Side-chain swaps in a minibinder against a DUF465 domain-containing protein

The target is a DUF465 domain-containing protein from Alphaproteobacteria, or possibly one domain of it. Its site is largely helical, with a leucine-rich patch flanked by charged side chains.

Target sequence: MDQQEILKAQLDKLAKEHRELDSLIGQMMRANVVDQVAIKRLKKRKLILKDQVEKIKSILLPDIIA

Starting minibinder, 93 residues: HLSKKEIIKGIDKLRDALKEAVKKDKKKFVKEINVIVDKADDVFGPDYNLAAMRFIVAANKGASKSASKKTRKASVKAMISILKAVKAEVKAQ

This is the structural model for those sequences.
């Protein structure tokens, strides 16, 4: 598998993790007992995932608008 | 930010803290679990997102006000299992 295929597979994996995290946050916010500390921690992880996705996209298709 | 050795040491400290926290009453358990999760966030860093998410979810279940002693023990067992898996991955690098 070449480097671009490896990076695209990583991007797919991270996109799935981000979707999974969004679902978890949504479920927790809809619960009768809402744990604000847990939600804050999961939102922090969502930002970390977003940063990782943007870094991989930058390698695959460098930002020409910057 | 953390080196391989620092991550492994952090995991071992978190595991030991979990083993002690589970022995305590509900109030003290909840306080200690929140400290453990905050420290774990730094140890997991950007490379172990799924483990970090599962760790937070397991901690939230055990720290729930309605959580039984059985639920708190199951939560800690799950959290330790996550730490063990991450430690093995770090050592394999």
């Amino acid at each position: 598998m070449d480097q671009q295929e490896i990076l695209k597979a990583q991007l797919d994996k991270l996109a799935k993790e981000h979707r999974e995290l969004d679902s978890l946050i949504g479920q927790m916010m809809r619960a009768n007992v809402v744990d604000q500390v847990a939600i804050k921690r999961l939102k922090k992880r969502k930002l970390i995932l977003k940063d990782q996705v943007e870094k991989i996209k930058s390698i695959l298709l460098p930002d020409i608008i910057a | 930010h953390l080196s391989k050795k620092e991550i492994i040491k952090g995991i071992d400290k978190l595991r030991d803290a979990l083993k002690e926290a589970v022995k305590k009453d509900k109030k003290k358990f909840v306080k200690e679990i929140n400290v453990i999760v905050d420290k774990a966030d730094d140890v997991f860093g950007p490379d172990y997102n799924l483990a970090a998410m599962r760790f937070i979810v397991a901690a939230n279940k055990g720290a729930s006000k309605s959580a039984s002693k059985k639920t708190r023990k199951a939560s800690v067992k799950a959290m330790i299992s996550i730490l063990k898996a991450v430690k093995a991955e770090v050592k394999a690098q």

In the starting design, binder helix 2 and the following loop make mostly polar contacts with target R41, K44, R45 and Q52, while helix 3 lies along the leucine-rich patch. All structures and outcomes come from computational prediction rather than measurement, and real binding may differ.

Trial 1 combines the binder swaps D41W and N60S, and predicted affinity decreases sharply. In the starting design, D41 on helix 2 forms salt bridges with target K44 and R45, while N60 on helix 3 rests against target M28 and A38. The variant cannot be placed reliably on the target. Replacing an acid with a bulky ring beside basic residues may be costly, but neither swap is tested alone.

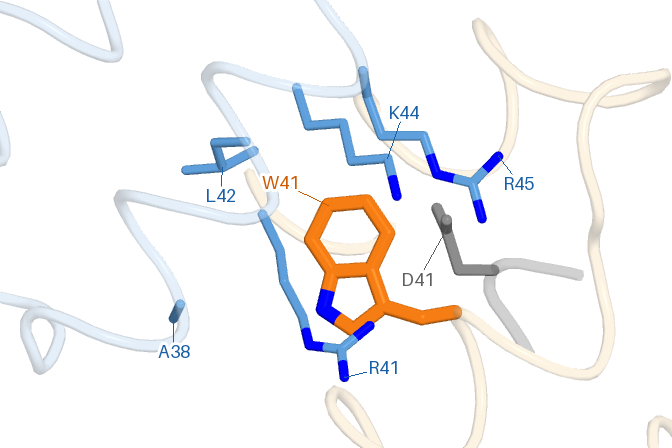
Binder swap D41W near target R41, K44 and R45, with the old side chain in gray, the new one in orange and target residues in blue. The close-ups each come from a single predicted structure, whose polar contacts are dashed; a bond that most other predictions lack is treated as absent in the text.

Trial 2 makes N34Y on helix 2, which decreases predicted affinity. The asparagine is hydrogen-bonded to target R41. A tyrosine might disturb that arrangement, although the variant's position is too uncertain to show this.

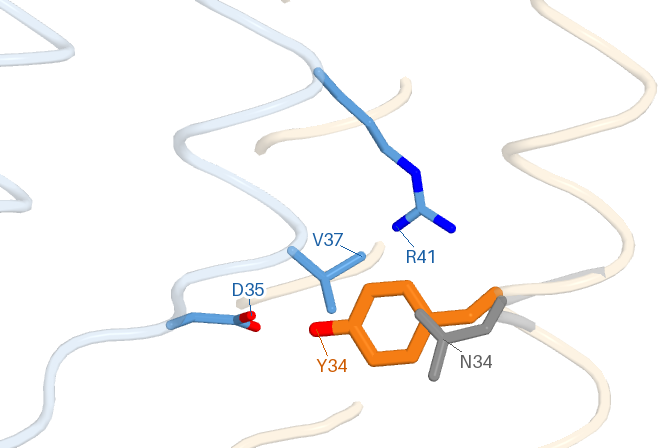
N34Y laid onto the earlier design's pose, with target D35, V37 and R41.

In trial 3, the loop swap G45N decreases predicted affinity. Binder G45 makes a backbone hydrogen bond to target R45, and no dependable complex emerges with asparagine. Glycine allows backbone angles that other residues disfavor, which this turn may need.

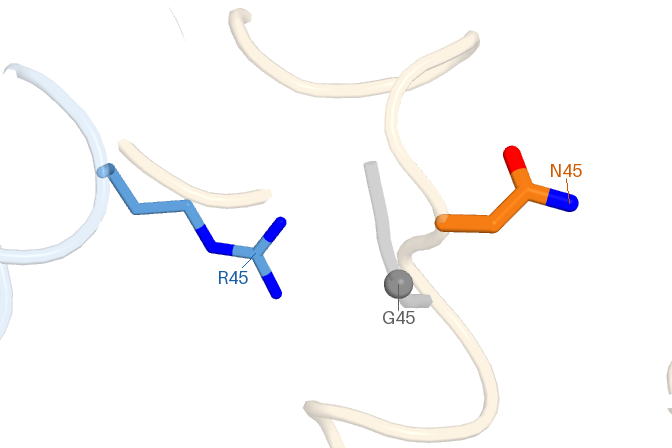
Binder swap G45N beside target R45.

Trial 4 introduces I56D on helix 3, and predicted affinity decreases. The isoleucine sits against target A38, R41 and L42. The aspartate's contacts are uncertain, but losing nonpolar packing probably costs more than a charge near the arginine returns.

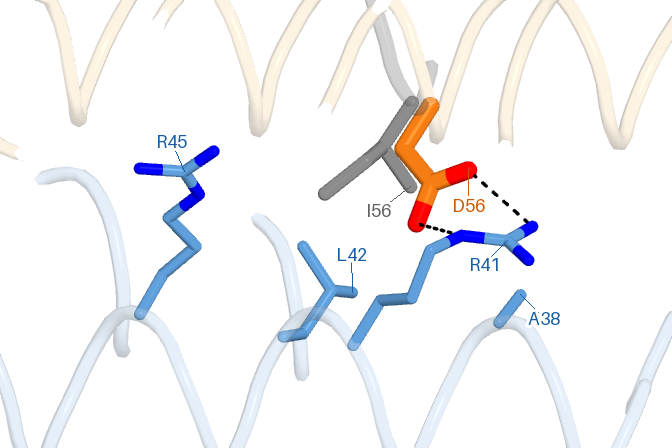
I56D with target A38, R41, L42 and R45.

With I56L in trial 5, predicted affinity decreases steeply. Leucine is about as hydrophobic as isoleucine but branches farther from the backbone, and it yields no trustworthy binding geometry. This suggests that shape matters against target A38, R41 and L42. The contacts do not explain why leucine fares worse than aspartate.

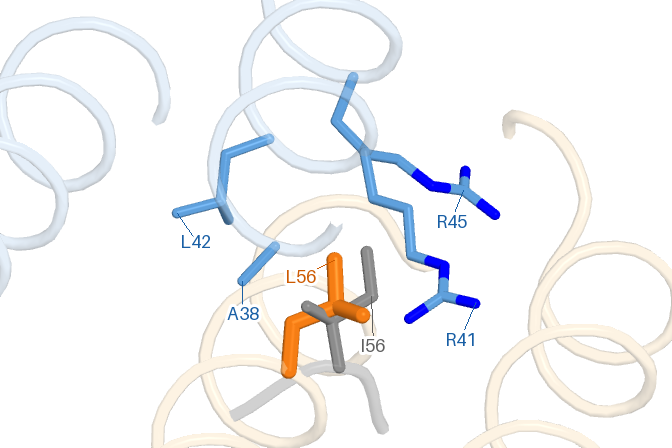
I56L with target A38, R41, L42 and R45.

Trial 6 pairs D38P with D41N and decreases predicted affinity. The swaps remove the charges that link binder D38 to target R41 and binder D41 to target K44 and R45. Proline may also distort helix 2. The resulting complex is uncertain, and these effects cannot be separated.

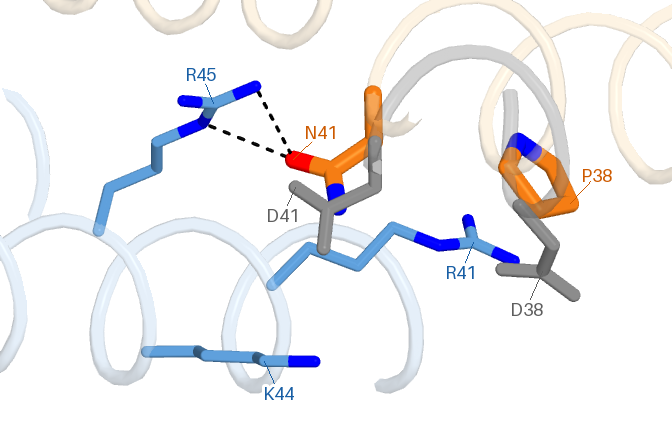
D38P and D41N facing target R41, K44 and R45.

Trial 7 combines P46S and N60S, giving a large increase in predicted affinity. In the loop, S46 keeps the backbone hydrogen bond to target Q52. On helix 3, S60 exchanges the asparagine's packing against target M28 and A38 for a hydrogen bond to target D35. That bond, a less constrained loop, or both may account for the gain. Both swaps are carried forward in the running best.

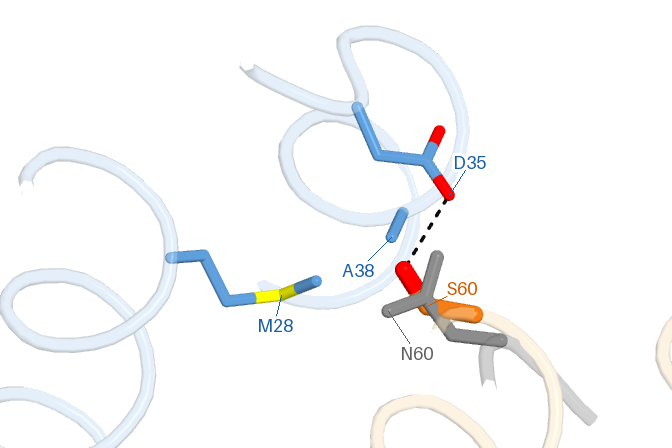
N60S with target M28, D35 and A38.

In trial 8, V57F on helix 3 decreases predicted affinity. Valine touches target L24, whereas phenylalanine also reaches target M28. The wider contact does not explain the decrease, though the ring may be too large for a close fit between the helices.

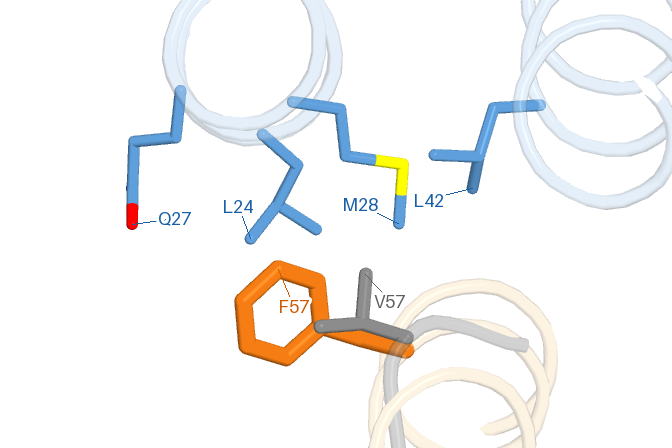
V57F with target L24, Q27, M28 and L42.

Trial 9 makes D41Q, and predicted affinity increases. The salt bridges to target K44 and R45 give way to a hydrogen bond with R45, and binder M53 loses its contact with that arginine. These changes do not readily explain a gain, but the longer, neutral side chain may meet target R45 at a better angle. Q41 joins the running best.

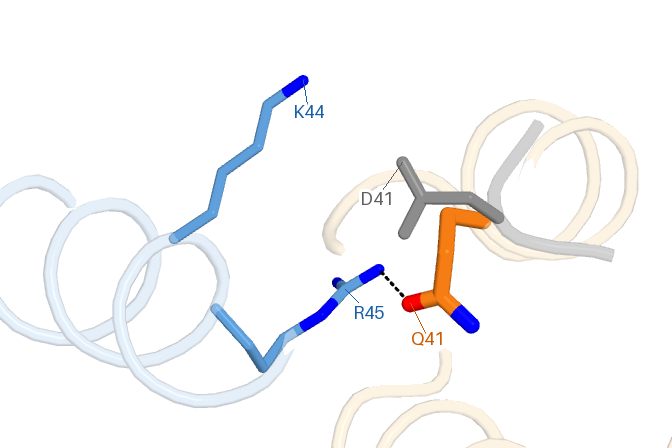
D41Q beside target K44 and R45.

Trial 10 brings together S46Y and I56F, with a large decrease in predicted affinity. Binder S46 lies against target Q52, and I56 against target A38, R41 and L42. With aromatic rings at both positions, the binder has no reliable placement. Crowding at position 56 would fit its earlier sensitivity, but either swap could be responsible.

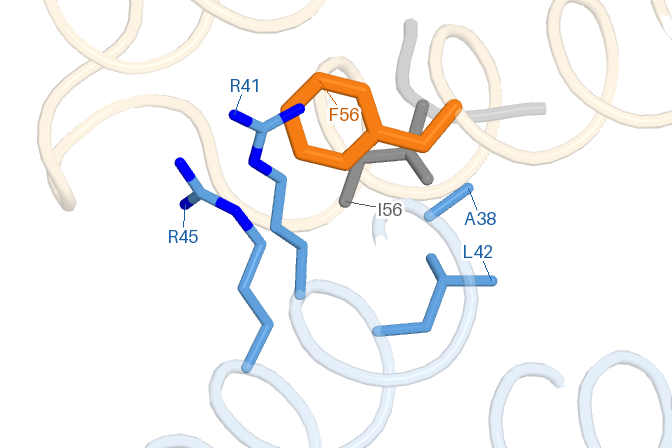
I56F with target A38, R41, L42 and R45.

With L50I and S60D in trial 11, predicted affinity decreases sharply. On helix 3, I50 retains contact with target E17 and adds target E20, while binder M53 loses contact with target E17. Binder D60 rests against target M28 and A38, but replaces the hydrogen bond to target D35 with a nearby like charge. Repulsion is a plausible cause, although L50I may contribute.

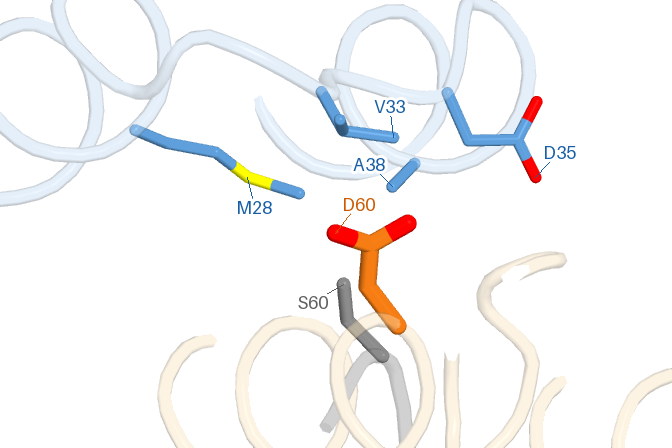
S60D with target M28, V33, D35 and A38.

Trial 12 tests D38N and leaves predicted affinity essentially unchanged. The salt bridge to target R41 becomes a hydrogen bond, suggesting that a neutral polar partner is sufficient here. The running best keeps D38.

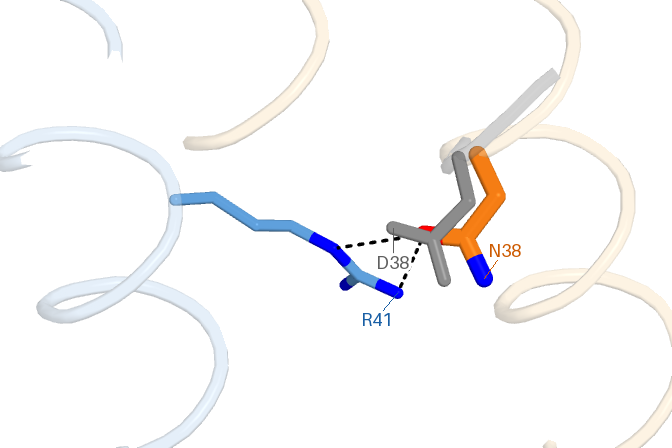
D38N beside target R41.

Trial 13 repeats N34Y on the current running best, and predicted affinity stays about level. Tyrosine gives up hydrogen bonding to target R41, bonds to target D35 instead, and lies against target V37, A38 and R41. Binder V37 loses contact with target R41, and binder M53 trades target E17 and L42 for E20. Gains and losses may cancel, and the contrast with trial 2 suggests that the swap's effect depends on the surrounding sequence. N34 is retained.

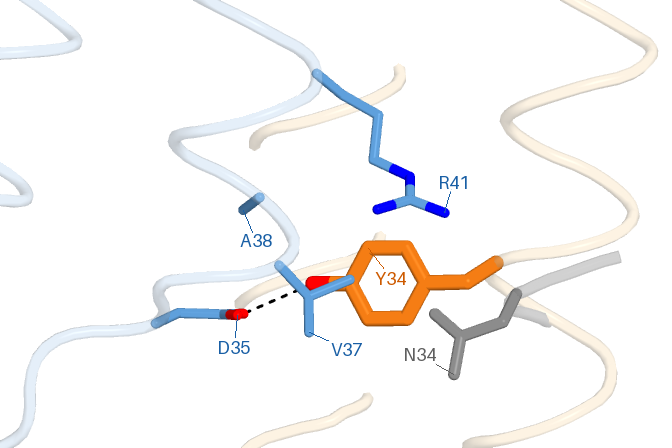
N34Y with target D35, V37, A38 and R41.

In trial 14, D38I and L50Y together decrease predicted affinity greatly. Isoleucine cannot reproduce the aspartate's polar interaction with target R41, and tyrosine adds bulk where leucine meets target E17. Either could matter, and the complex is too uncertain to distinguish them.

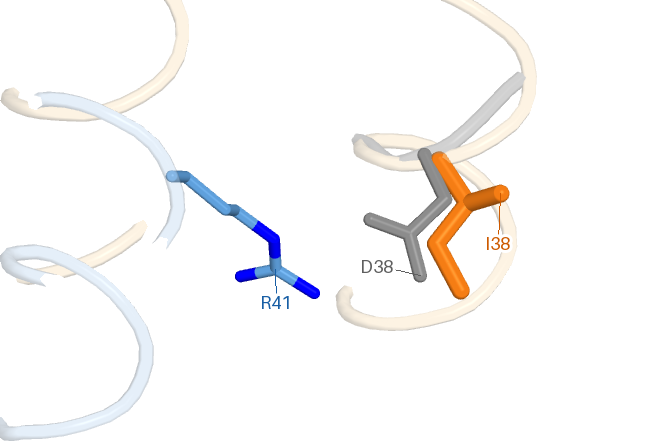
D38I laid onto the earlier design's pose, beside target R41.

Trial 15 makes N49Y on helix 3, and predicted affinity decreases steeply. In the running best, N49 forms hydrogen bonds with target E17, R45 and Q52 and nestles against target R45 and L49. No credible bound arrangement is found with tyrosine, which probably cannot fit this space or replace the compact amide's bonds.

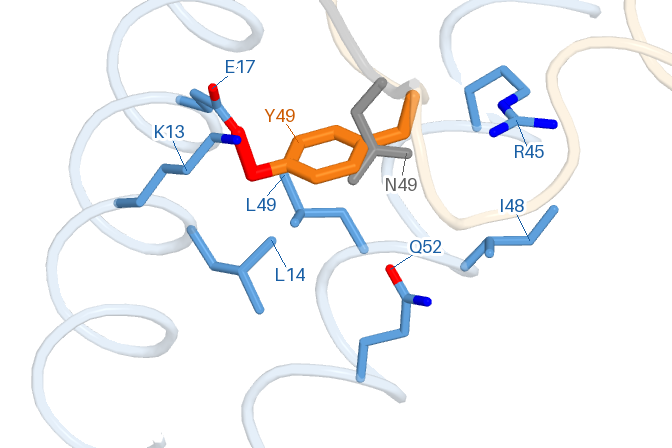
N49Y among target residues including E17, R45, L49 and Q52.

Trial 16 combines N49W and I56W, producing a large decrease in predicted affinity. Tryptophans replace both the amide that links target E17, R45 and Q52 and the isoleucine seated against target A38, R41 and L42. Their own contacts are uncertain. The outcome agrees with the single swaps at both positions but cannot be assigned to either.

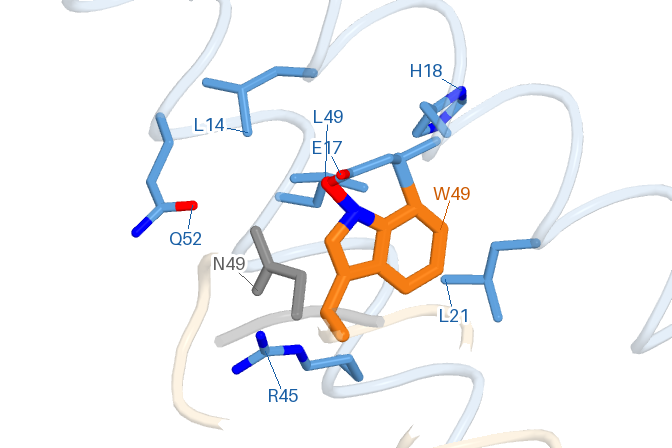
N49W among target residues including E17, L21, R45, L49 and Q52.

In trial 17, R54Y on helix 3 increases predicted affinity. The arginine only grazes target E20, whereas tyrosine forms a hydrogen bond to it and lies against both target E20 and L24. A ring with a hydroxyl appears well suited to this boundary between acidic and nonpolar surface. The swap is kept.

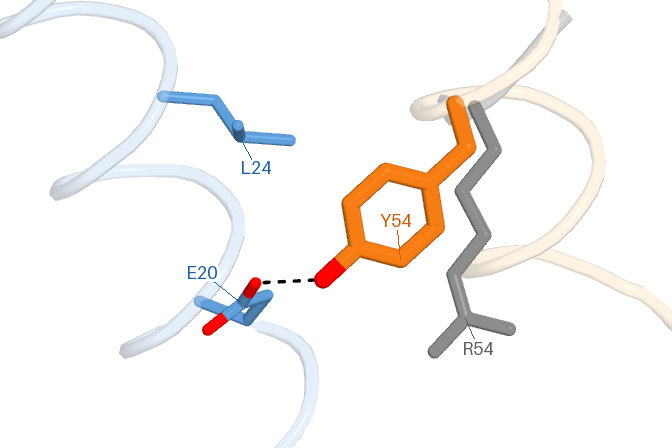
R54Y with target E20 and L24.

The best design overall carries D41Q, P46S, R54Y and N60S. Its predicted affinity is far higher than that of the starting design, and its interface is modelled with confidence.

Final sequence: HLSKKEIIKGIDKLRDALKEAVKKDKKKFVKEINVIVDKAQDVFGSDYNLAAMYFIVAASKGASKSASKKTRKASVKAMISILKAVKAEVKAQ

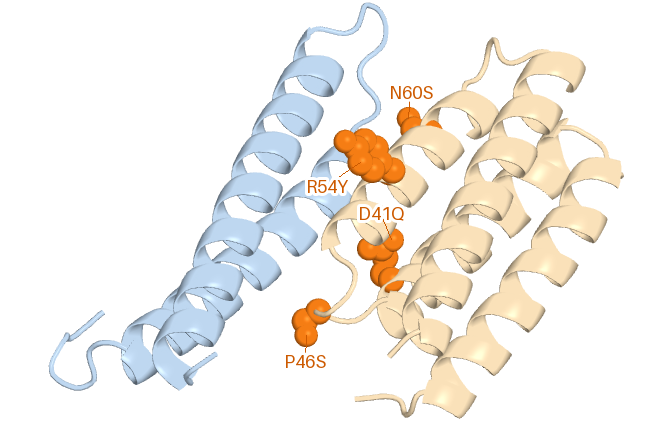
The final complex, with the target in pale blue, the binder in pale orange and side chains that differ from the start as orange spheres.

The predictions favor a binder whose helix 3 combines closely fitted nonpolar side chains with well-placed polar ones. Binder L50, A52, M53, I56 and V57 supply packing across a surface that includes target L21, L24, A38 and L42. Among the residues tried, isoleucine is preferred at position 56 and valine at 57. Around them, the favored groups are a compact amide at 49 for target E17, R45 and Q52, and a tyrosine at 54 for target E20 and L24. Serine at 60, facing target D35, and serine at 46, facing target Q52, are supported as a pair.

On helix 2 and the loop, the predictions favor hydrogen-bonding partners for the target's arginines: binder N34 and either aspartate or asparagine at 38 for target R41, and binder Q41 and G45 for target R45. Opposite charge is not needed at each of these contacts, and tyrosine at 34 offers no predicted gain. The changes to avoid are replacing binder G45 or I56, even with leucine at 56, and putting large rings at 49 or 57. Combined swaps also argue, less conclusively, against an acid at 60, tryptophan at 41, and proline or isoleucine at 38.